# Designing an Antibody Interface on an Archaeal CRM Domain

## The target, the site and the starting antibody

The target is a CRM domain-containing protein from Thermofilaceae; the sequence shown may be only one domain of it. CRM domains are best known as RNA-binding modules. The binder is an antibody Fv, with one heavy-chain and one light-chain variable domain. Structures and outcomes alike are computed, not measured: each reported effect rests on how a structure prediction model scored the interface. Whether any of these antibodies binds is unknown.

Target sequence: MRGGSRLRKLLRLPQGFITARTTSQTMSSSVFQRKDVPVVNVGKKGLDEGVIEEINNILESRGIVKVKLLKNFRETYGLSPEEVAVIISQRLGAEILGVRGFVIAFRKRRAA

Starting antibody: VH: EVQLLESGGGLEQPGGSLRLSCVVSGFSIKTYGMNWVRQAPGKGLEWVAIIMHNANERYHADSVKGRFTISRDDSKNTLFLQMNNLRAEDTAVYYCTTLLGIVGGKITDFWGQGTLVTVSS VL: DIVMTQSPLSLPVSPGEPASISCRSTQSVLSNNFNLLDWYLQKPGQSPQLLIYLASKRASGVPDRFSGSGSGTYFTLKISRVEAEDFGVYYCVQKDVGQSTFGQGTKLEIK

This is the structural model for those sequences.
Amino acid sequence: MRGGSRLRKLLRLPQGFITARTTSQTMSSSVFQRKDVPVVNVGKKGLDEGVIEEINNILESRGIVKVKLLKNFRETYGLSPEEVAVIISQRLGAEILGVRGFVIAFRKRRAA
Amino acid sequence: EVQLLESGGGLEQPGGSLRLSCVVSGFSIKTYGMNWVRQAPGKGLEWVAIIMHNANERYHADSVKGRFTISRDDSKNTLFLQMNNLRAEDTAVYYCTTLLGIVGGKITDFWGQGTLVTVSS
Amino acid sequence: DIVMTQSPLSLPVSPGEPASISCRSTQSVLSNNFNLLDWYLQKPGQSPQLLIYLASKRASGVPDRFSGSGSGTYFTLKISRVEAEDFGVYYCVQKDVGQSTFGQGTKLEIK
Repeated sequence: MRGGSRLRKLLRLPQGFITARTTSQTMSSSVFQRKDVPVVNVGKKGLDEGVIEEINNILESRGIVKVKLLKNFRETYGLSPEEVAVIISQRLGAEILGVRGFVIAFRKRRAA
Repeated sequence: EVQLLESGGGLEQPGGSLRLSCVVSGFSIKTYGMNWVRQAPGKGLEWVAIIMHNANERYHADSVKGRFTISRDDSKNTLFLQMNNLRAEDTAVYYCTTLLGIVGGKITDFWGQGTLVTVSS
Repeated sequence: DIVMTQSPLSLPVSPGEPASISCRSTQSVLSNNFNLLDWYLQKPGQSPQLLIYLASKRASGVPDRFSGSGSGTYFTLKISRVEAEDFGVYYCVQKDVGQSTFGQGTKLEIK
């Protein structure tokens, strides 16, 4: 069920393209079943500085994190998990592993 | 109210240096990734550099790599662009801008008014 | 490197008429099923303002006459009925973590 990263296609490809070509069916689905992955809950206060720092600290220390959008977040903001995933990815430079329901999984992005 | 105010632009000779500043009010700069984007007179937009929430993650466009350095001072809520070895093609209005954020339950970003850099002999 | 190509570069239109602008990338902008493609409008004398993110989502305050569509390498911004405040230059932007690439712009101008 789990898989590895795929090497990027050749030519003019930097290391970032190898990351972008990771096969999602093998990596992202297994992360949601793992119970050893820390979970950060996001509630009514949204993506405040405290929440962003907590997510970042887990990414730096553990390399992987799940972010759960609580009901009161969803009711307050009306944002899709996909929208929130992009915001967090852009703010922290984190790789989105996927979305399942209202849980988003991230991995620490390899620096280029 | 969010405001981004650029300063430090001006006239410089090729090979010279300038330091741009972007003072931010209305939010804490360390909660957003920040960009510099430039626009040469009569031309389109060109991304220049980004500094992430983690200030050690910084990226620069190939056209400025090795000459420009993005940085920030969280205690002053200020973004910087150090511009060295200036060239005529660096002539542009320089904007500071945020990555996407959530304001009132809606997605948006913020842009400054820009500061003009002119590099001319 | 990715290149973003817009068409047309100039689009004269009368108020009340529809407008359509295309954006093509040399590489897919799709990342984990997200199209990392934004649209901006720069009105004369103003800073750029975000219109569309994730290819199809309207940003805060953007009226529903603006719509974005497309996936992968080809995207379209449509204005169902152009208003006076819509004139300016439209940019598509591919955004990747640590790098962004703008199209060359499409000037929407009064016919």

Residues are numbered sequentially along each chain, not by an antibody numbering scheme.

The site combined helices and loops with contrasting chemistry. Target Glu49, Glu53, Glu82 and Glu83 supplied negative charge, while target Arg91 and Arg109 supplied positive charge. Between them lay an apolar surface that included target Leu47, Leu79, Val86, Ile87 and Leu92.

In the starting model, the first two heavy-chain loops covered the region around target Glu49, Glu53 and Arg91. The third heavy-chain loop placed Ile102 and Ile107 against the apolar patch, and the light chain lay along target Glu82, Glu83 and Val86. In each trial, one or two substitutions were made in the incumbent, the best design so far.

## Trial 1. Heavy-chain serine 28 to aspartate, light-chain valine 97 to threonine

Heavy-chain Ser28, in the first loop, only grazed target Glu49. Light-chain Val97, in the third loop, packed against target Gly93 and Arg109.

The affinity of the variant with both substitutions probably sank far below the incumbent's, so the starting antibody was kept. Neither new side chain was placed with confidence. Aspartate may have been unwelcome because it brought negative charge near target Glu49, but the trial could not separate the two effects.

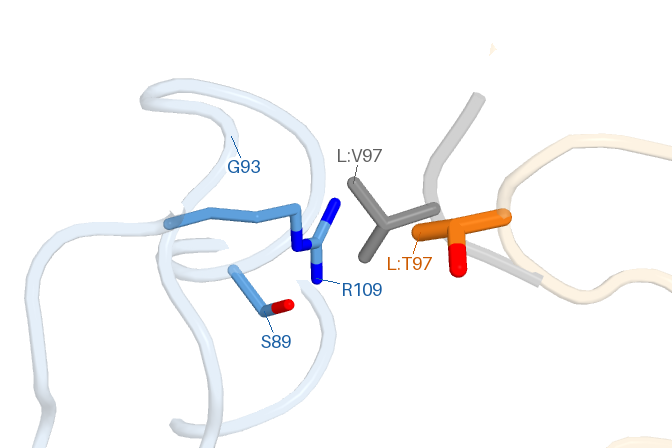
Close-up of light-chain valine 97 to threonine, with the old side chain in gray, the new one in orange and target Ser89, Gly93 and Arg109 in blue. Throughout, dashed lines are the polar contacts of just the one model drawn; the text goes by what most predictions agree on, which may be fewer bonds.

## Trial 2. Heavy-chain isoleucine 107 to tyrosine

Heavy-chain Ile107, in the third loop, packed on target Leu79 and Ile87, an apolar contact on both sides.

Binding to the target was what was examined for the isoleucine 107 to tyrosine variant, and the predicted result was a large loss relative to the incumbent, which stayed in place. The model gave no reliable position for the tyrosine. Its larger side chain may not have fitted the space that isoleucine had filled.

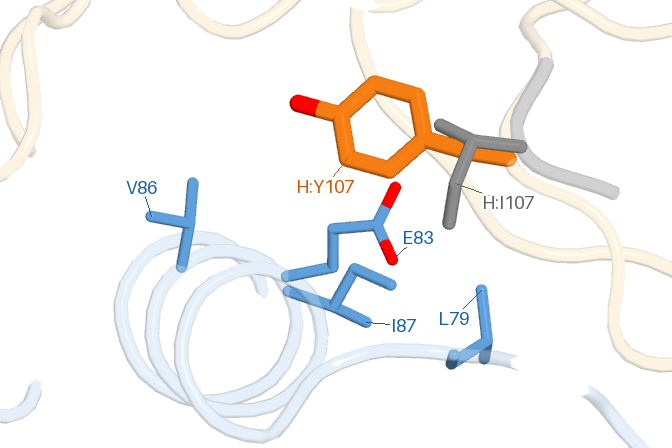
Close-up of heavy-chain isoleucine 107 to tyrosine, with target Leu79, Glu83, Val86 and Ile87.

## Trial 3. Heavy-chain isoleucine 107 to tryptophan

The same residue was tested again, with the same starting contacts to target Leu79 and Ile87. Tryptophan offered a still larger aromatic side chain.

Bottom line on isoleucine 107 to tryptophan: much poorer predicted binding, and no change of incumbent. Again the new contacts could not be read with confidence. Excess bulk remained a plausible reason.

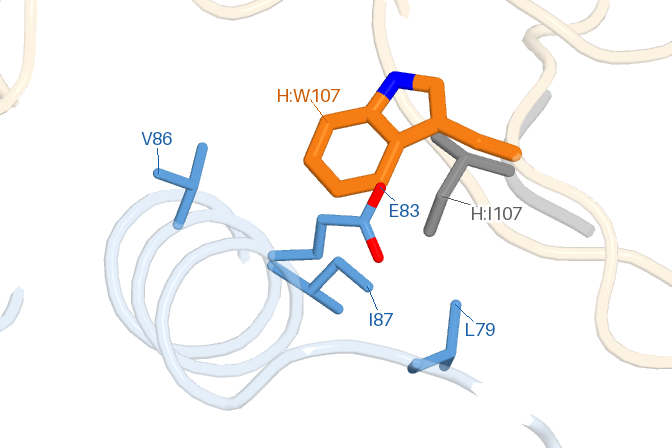
Close-up of heavy-chain isoleucine 107 to tryptophan, with target Leu79, Glu83, Val86 and Ile87.

## Trial 4. Heavy-chain tyrosine 32 to isoleucine

Heavy-chain Tyr32, in the first loop, packed its side chain on target Arg91.

Introduced into the binder, tyrosine 32 to isoleucine gave a predicted affinity that was plainly compromised, and the incumbent was retained. The isoleucine's placement was uncertain. A likely reason is the loss of the aromatic ring, which can pack favorably against a positively charged arginine.

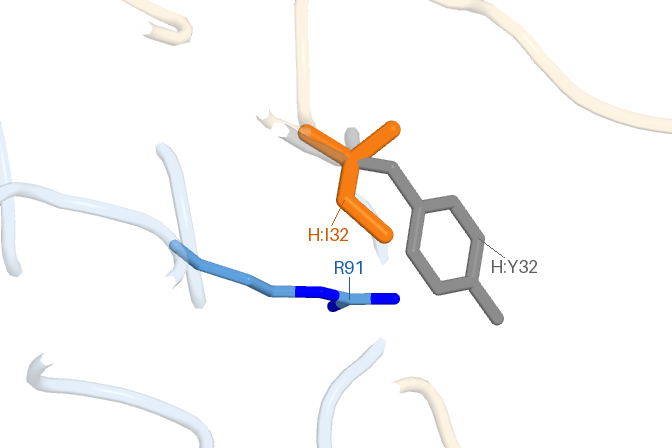
Close-up of heavy-chain tyrosine 32 to isoleucine, with target Arg91.

## Trial 5. Heavy-chain tyrosine 59 to tryptophan

Heavy-chain Tyr59, in the second loop, formed a hydrogen bond to target Arg109.

The affinity of the tyrosine 59 to tryptophan variant probably stayed about level with the incumbent's, and the substitution was not carried forward. Trp59 made no lasting contact with the target, and the modelled pose shifted. Heavy-chain Thr31 and His53 lost their hydrogen bonds to target Arg91, and Ile102 lost its packing on target Tyr77. These losses alone do not explain why the prediction held steady.

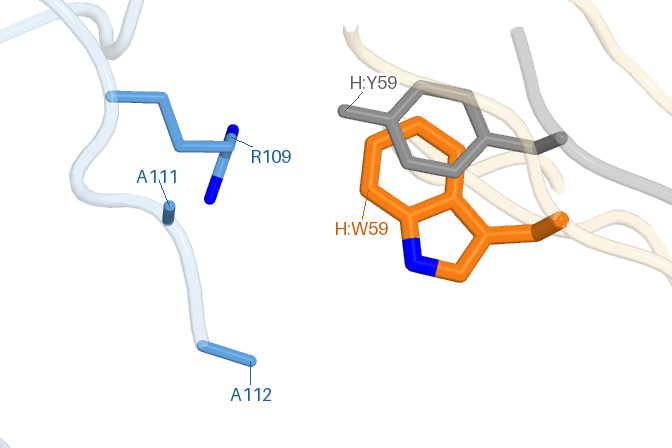
Close-up of heavy-chain tyrosine 59 to tryptophan, with target Arg109, Ala111 and Ala112.

## Trial 6. Heavy-chain threonine 31 to aspartate

Heavy-chain Thr31, in the first loop, packed on target Glu49, and its backbone hydrogen-bonded to target Arg91.

Binding to the target was again what was examined, and for threonine 31 to aspartate the predicted result was a clear loss relative to the incumbent, which remained unchanged. The model did not settle on contacts for Asp31. Repulsion between its negative charge and that of target Glu49 is a likely contributor.

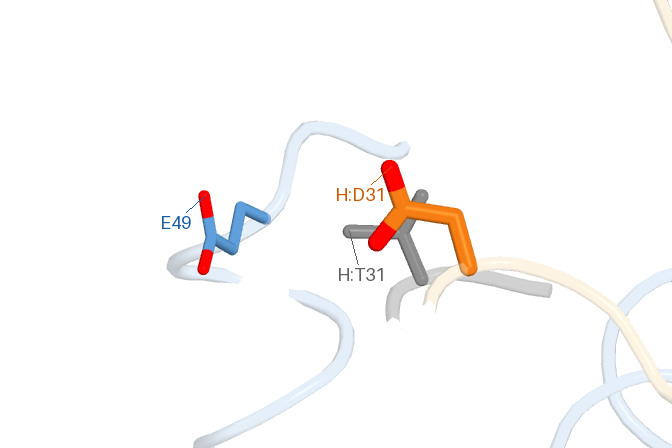
Close-up of heavy-chain threonine 31 to aspartate, with target Glu49.

## Trial 7. Heavy-chain isoleucine 107 to phenylalanine

Position 107 was revisited, with isoleucine still packed on target Leu79 and Ile87. Phenylalanine kept the side chain apolar but made it larger and aromatic.

Bottom line on isoleucine 107 to phenylalanine: much poorer predicted binding, with the incumbent unchanged. No dependable contacts were modelled for Phe107. Since this residue has no polar group, size is a better common explanation than polarity for the three aromatic substitutions.

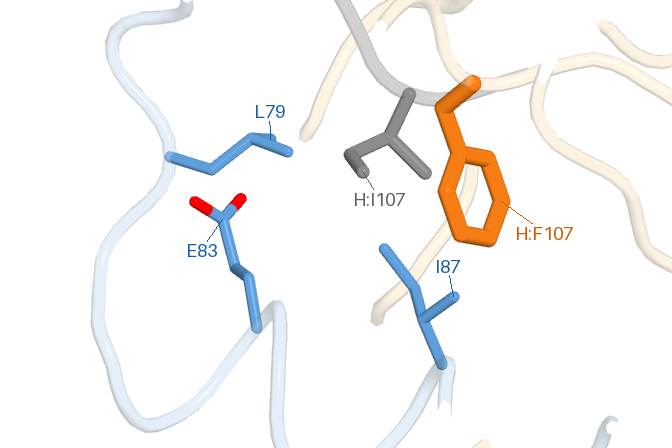
Close-up of heavy-chain isoleucine 107 to phenylalanine, with target Leu79, Glu83 and Ile87.

## Trial 8. Heavy-chain asparagine 54 to tyrosine

Heavy-chain Asn54, in the second loop, sat at the margin of the interface and made only slight contact with target Glu60.

Introduced into the binder, asparagine 54 to tyrosine gave a predicted affinity that was severely compromised, so asparagine stayed. The tyrosine could not be placed reliably. The old contact was too slight to account for so large a drop, and the contacts leave the cause open.

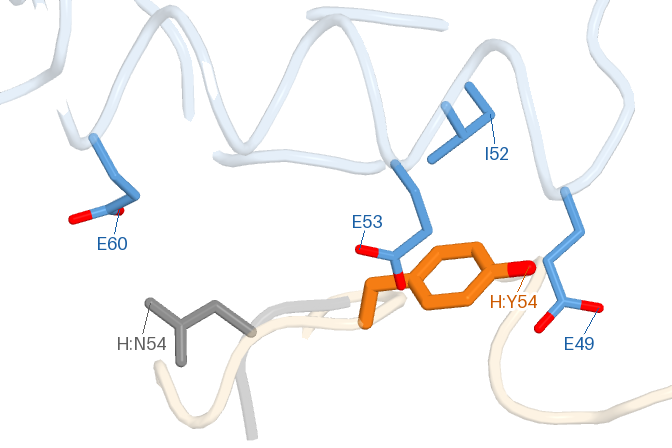
Close-up of heavy-chain asparagine 54 to tyrosine, with the variant laid onto the earlier design's pose and target Glu49, Ile52, Glu53 and Glu60 drawn.

## Trial 9. Light-chain leucine 54 to arginine

Light-chain Leu54, in the second loop, packed on target Glu83 and Val86. Arginine would bring a positive charge toward an acidic residue, but also toward an apolar one.

The affinity of the leucine 54 to arginine variant probably sank far below the incumbent's, and the incumbent stood. No trustworthy contact with target Glu83 emerged. The charged side chain may have been a poor substitute for leucine's apolar packing near target Val86.

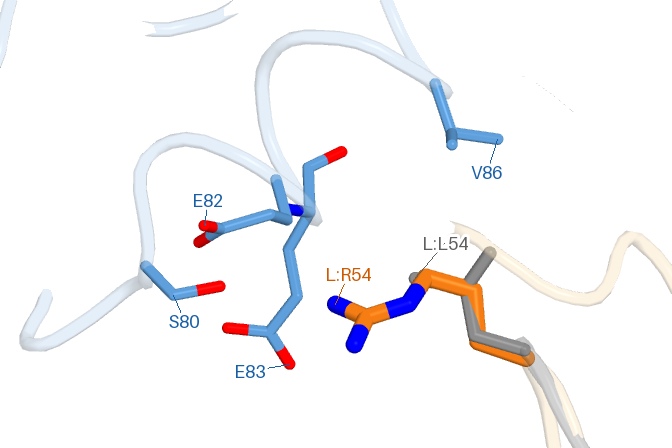
Close-up of light-chain leucine 54 to arginine, with the variant laid onto the earlier design's pose and target Ser80, Glu82, Glu83 and Val86 drawn.

## Trial 10. Heavy-chain glycine 105 to serine, light-chain leucine 54 to arginine

Heavy-chain Gly105, in the third loop, lightly touched target Tyr77 and Leu79. Light-chain Leu54 again began packed on target Glu83 and Val86.

Binding to the target was examined for the pair, and the predicted result was a large loss relative to the incumbent, which was kept. Neither replacement settled into a confident position. Leucine 54 to arginine had produced a similarly large predicted loss alone, so the effect of Ser105 could not be determined.

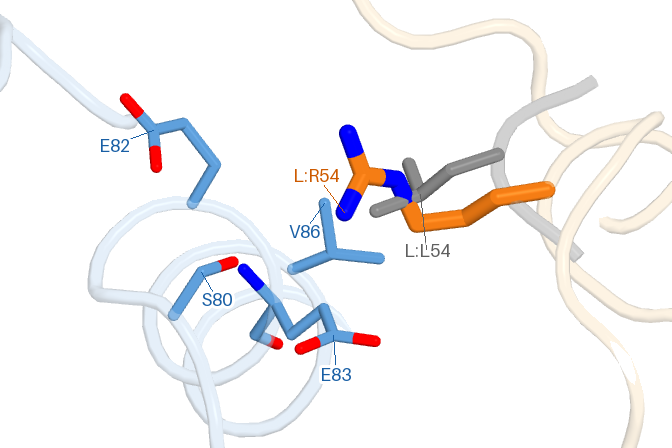
Close-up of light-chain leucine 54 to arginine, with target Ser80, Glu82, Glu83 and Val86.

## Trial 11. Heavy-chain glycine 33 to threonine

Heavy-chain Gly33, in the first loop, lay close to target Arg91 but made only minimal contact.

Bottom line on glycine 33 to threonine: greatly improved predicted binding, and a new incumbent. The threonine side chain hydrogen-bonded to the backbone of target Gln90 and Arg91, and a backbone-to-backbone hydrogen bond also formed with target Arg91. As the pose shifted, heavy-chain Thr31 bonded to target Arg91, His53 to target Asn56, and the backbone of Leu100 to target Gln90. The polar side chain, absent from glycine, probably helped.

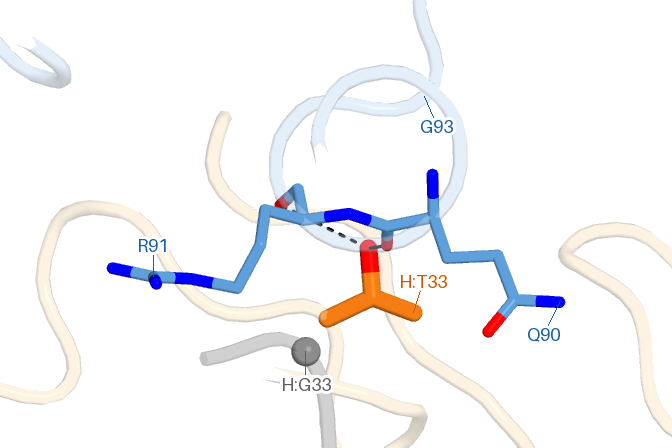
Close-up of heavy-chain glycine 33 to threonine, with target Gln90, Arg91 and Gly93.

## Trial 12. Heavy-chain lysine 30 to arginine, heavy-chain glycine 101 to valine

In the new incumbent, heavy-chain Lys30 made only light contact with target Glu53. Heavy-chain Gly101, in the third loop, was similarly marginal against target Ile87 and Arg91.

Introduced into the binder together, these substitutions gave a predicted affinity that was clearly improved, and both were carried forward. Arg30 formed a salt bridge with target Glu53, a natural pairing of opposite charges. Val101 still only brushed target Ile87, while heavy-chain Thr31 gained a hydrogen bond to target Glu49. The separate contributions remained unknown.

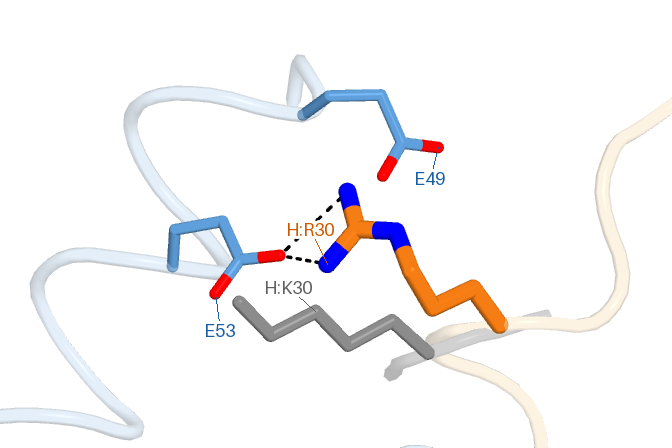
Close-up of heavy-chain lysine 30 to arginine, with target Glu49 and Glu53.

## Trial 13. Heavy-chain histidine 53 to asparagine

Heavy-chain His53, in the second loop, hydrogen-bonded to target Asn56 and to the backbone of target Leu92, and packed on both residues.

The affinity of the histidine 53 to asparagine variant probably stayed about level with the incumbent's, so histidine was retained. Asn53 kept the bond to target Asn56 and the packing on target Leu92. Both side chains are polar and can hydrogen-bond, which may explain the tolerance.

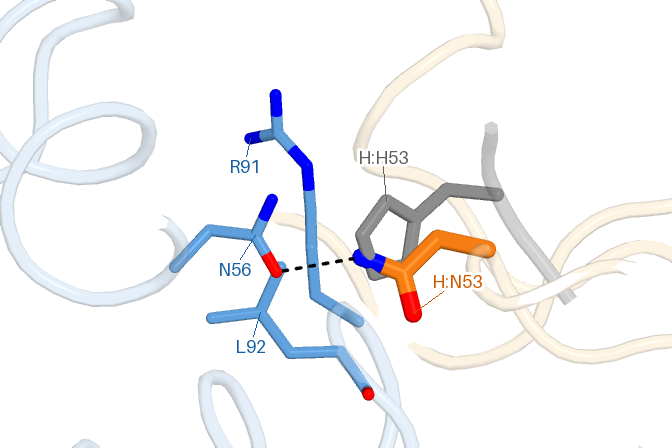
Close-up of heavy-chain histidine 53 to asparagine, with target Asn56, Arg91 and Leu92.

## Trial 14. Heavy-chain leucine 100 to lysine, light-chain tyrosine 53 to phenylalanine

Heavy-chain Leu100, in the third loop, packed on target Gln90 and hydrogen-bonded to it through its backbone. Light-chain Tyr53, a framework residue, packed on and hydrogen-bonded to target Glu83.

Binding to the target was examined for the pair, and the predicted result was a plain loss relative to the incumbent, which was unchanged. Lys100 kept the backbone bond and also packed on target Val86. Phe53 kept its packing but lost the hydrogen bond, as expected without tyrosine's hydroxyl. That loss may have mattered, but the two substitutions were not tested apart.

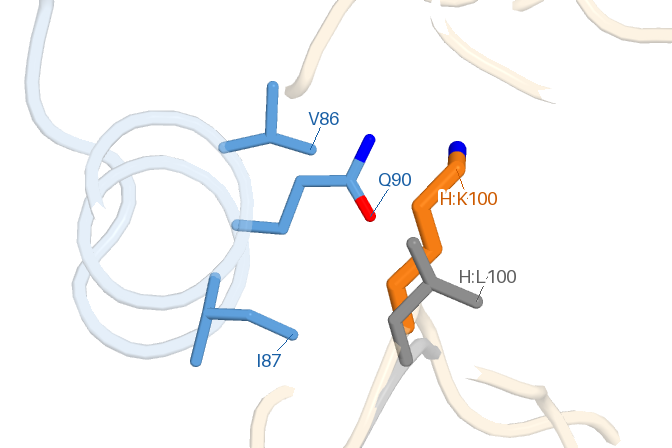
Close-up of heavy-chain leucine 100 to lysine, with target Val86, Ile87 and Gln90.

## Trial 15. Heavy-chain leucine 99 to asparagine, light-chain phenylalanine 34 to valine

Heavy-chain Leu99, in the third loop, packed on target Gln90. Light-chain Phe34, in the first loop, packed on target Glu82, Ala85, Val86, Ile96 and Val99.

Bottom line on the pair: clearly improved predicted binding, and both substitutions entered the incumbent. Asn99 barely met target Gln90, while Val34 packed on target Glu82, Glu83 and Val86. The pose moved, with heavy-chain Leu100 now packing on target Ile87 and Ile102 forming a backbone-to-backbone hydrogen bond with target Leu47. Other contacts were lost, so the contact changes do not clearly explain the gain or divide the credit.

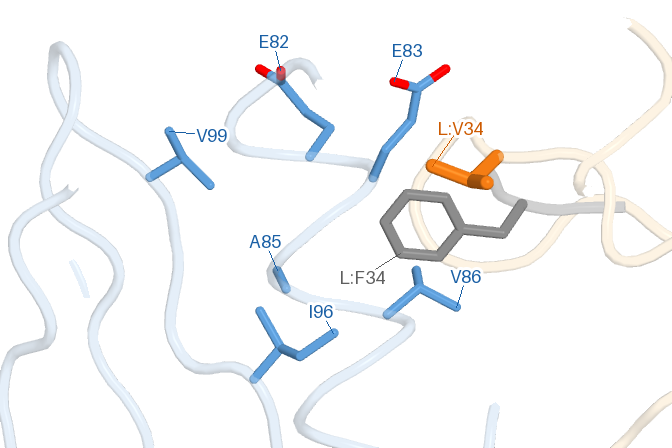
Close-up of light-chain phenylalanine 34 to valine, with target Glu82, Glu83, Ala85, Val86, Ile96 and Val99.

## Trial 16. Heavy-chain serine 28 to lysine, heavy-chain isoleucine 107 to proline

The backbone of heavy-chain Ser28 hydrogen-bonded to target Glu49. Heavy-chain Ile107 now packed on target Tyr77 and Leu79.

Introduced together, the substitutions gave a predicted affinity that was severely compromised, and the incumbent was kept. Lys28 retained the backbone bond and packed on target Glu49, while Pro107 packed on target Leu79 and Ile87. Elsewhere in the third heavy-chain loop, Ile102 and Gly104 lost backbone pairings with target Leu47 and Lys45, and Val103 lost its packing on target Asp48. Those losses may have contributed, but neither substitution could be blamed alone.

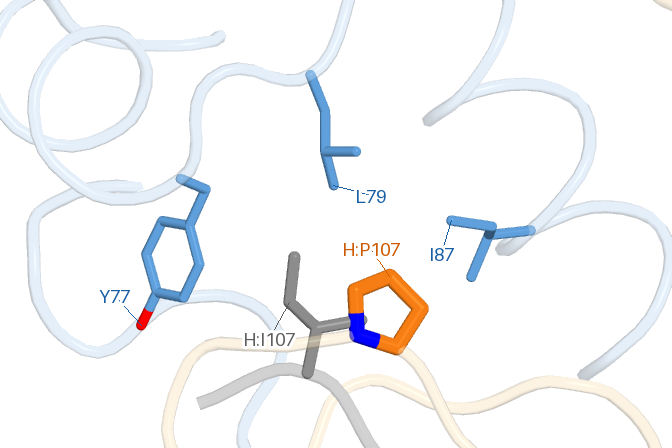
Close-up of heavy-chain isoleucine 107 to proline, with target Tyr77, Leu79 and Ile87.

## The final design

The best design overall was the incumbent from trial 15. It carried heavy-chain Arg30, Thr33, Asn99 and Val101, together with light-chain Val34, and its predicted binding was far better than the starting antibody's.

Final antibody: VH: EVQLLESGGGLEQPGGSLRLSCVVSGFSIRTYTMNWVRQAPGKGLEWVAIIMHNANERYHADSVKGRFTISRDDSKNTLFLQMNNLRAEDTAVYYCTTNLVIVGGKITDFWGQGTLVTVSS VL: DIVMTQSPLSLPVSPGEPASISCRSTQSVLSNNVNLLDWYLQKPGQSPQLLIYLASKRASGVPDRFSGSGSGTYFTLKISRVEAEDFGVYYCVQKDVGQSTFGQGTKLEIK

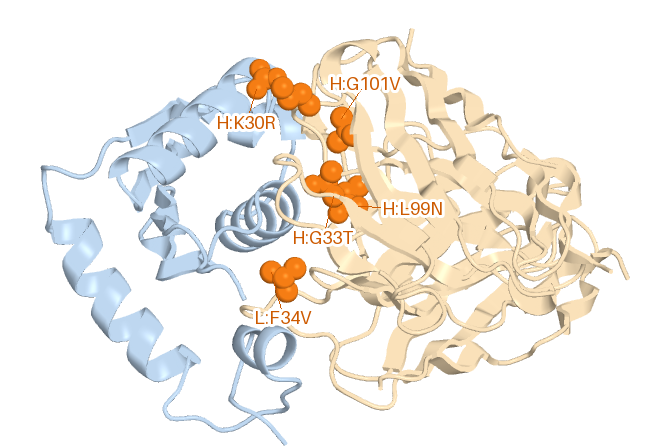
The whole final complex, with the target in pale blue, the binder in pale orange and the side chains that differ from the start shown as orange spheres.

## What this target wants from a binder

The predictions favored a first heavy-chain loop matched to both charge and polarity. Threonine at position 33 had the clearest support, since it was tested alone and hydrogen-bonded to the target backbone near Arg91. A positive residue at position 30 suited target Glu53, although arginine's gain was shared with Val101. Aromatic Tyr32 was favored over isoleucine beside target Arg91, and aspartate was best avoided at position 31, near target Glu49. Position 28 remained unresolved, because both of its substitutions had partners.

In the second heavy-chain loop, position 53 accepted histidine or asparagine, and position 59 accepted tyrosine or tryptophan. Tyrosine at position 54 was strongly disfavored, for reasons the contacts did not show.

In the third heavy-chain loop, the predictions favored isoleucine at position 107, against the apolar patch. All three larger aromatic residues were much worse there; proline also appeared in a failing pair, but its own effect was uncertain. Backbone contacts from Ile102 and Gly104 to target Leu47 and Lys45 also featured in the final model.

On the light chain, position 54 called for an apolar side chain such as leucine, not arginine, despite the nearby acidic Glu83 of the target. Valine at position 34 belonged to an improved pair, so its individual value remained open, as did the separate effects of changing heavy-chain Leu100 and light-chain Tyr53. The broad lesson is to match the target's charges at the edges, fill its apolar patch without excess bulk, and test paired substitutions separately before assigning credit.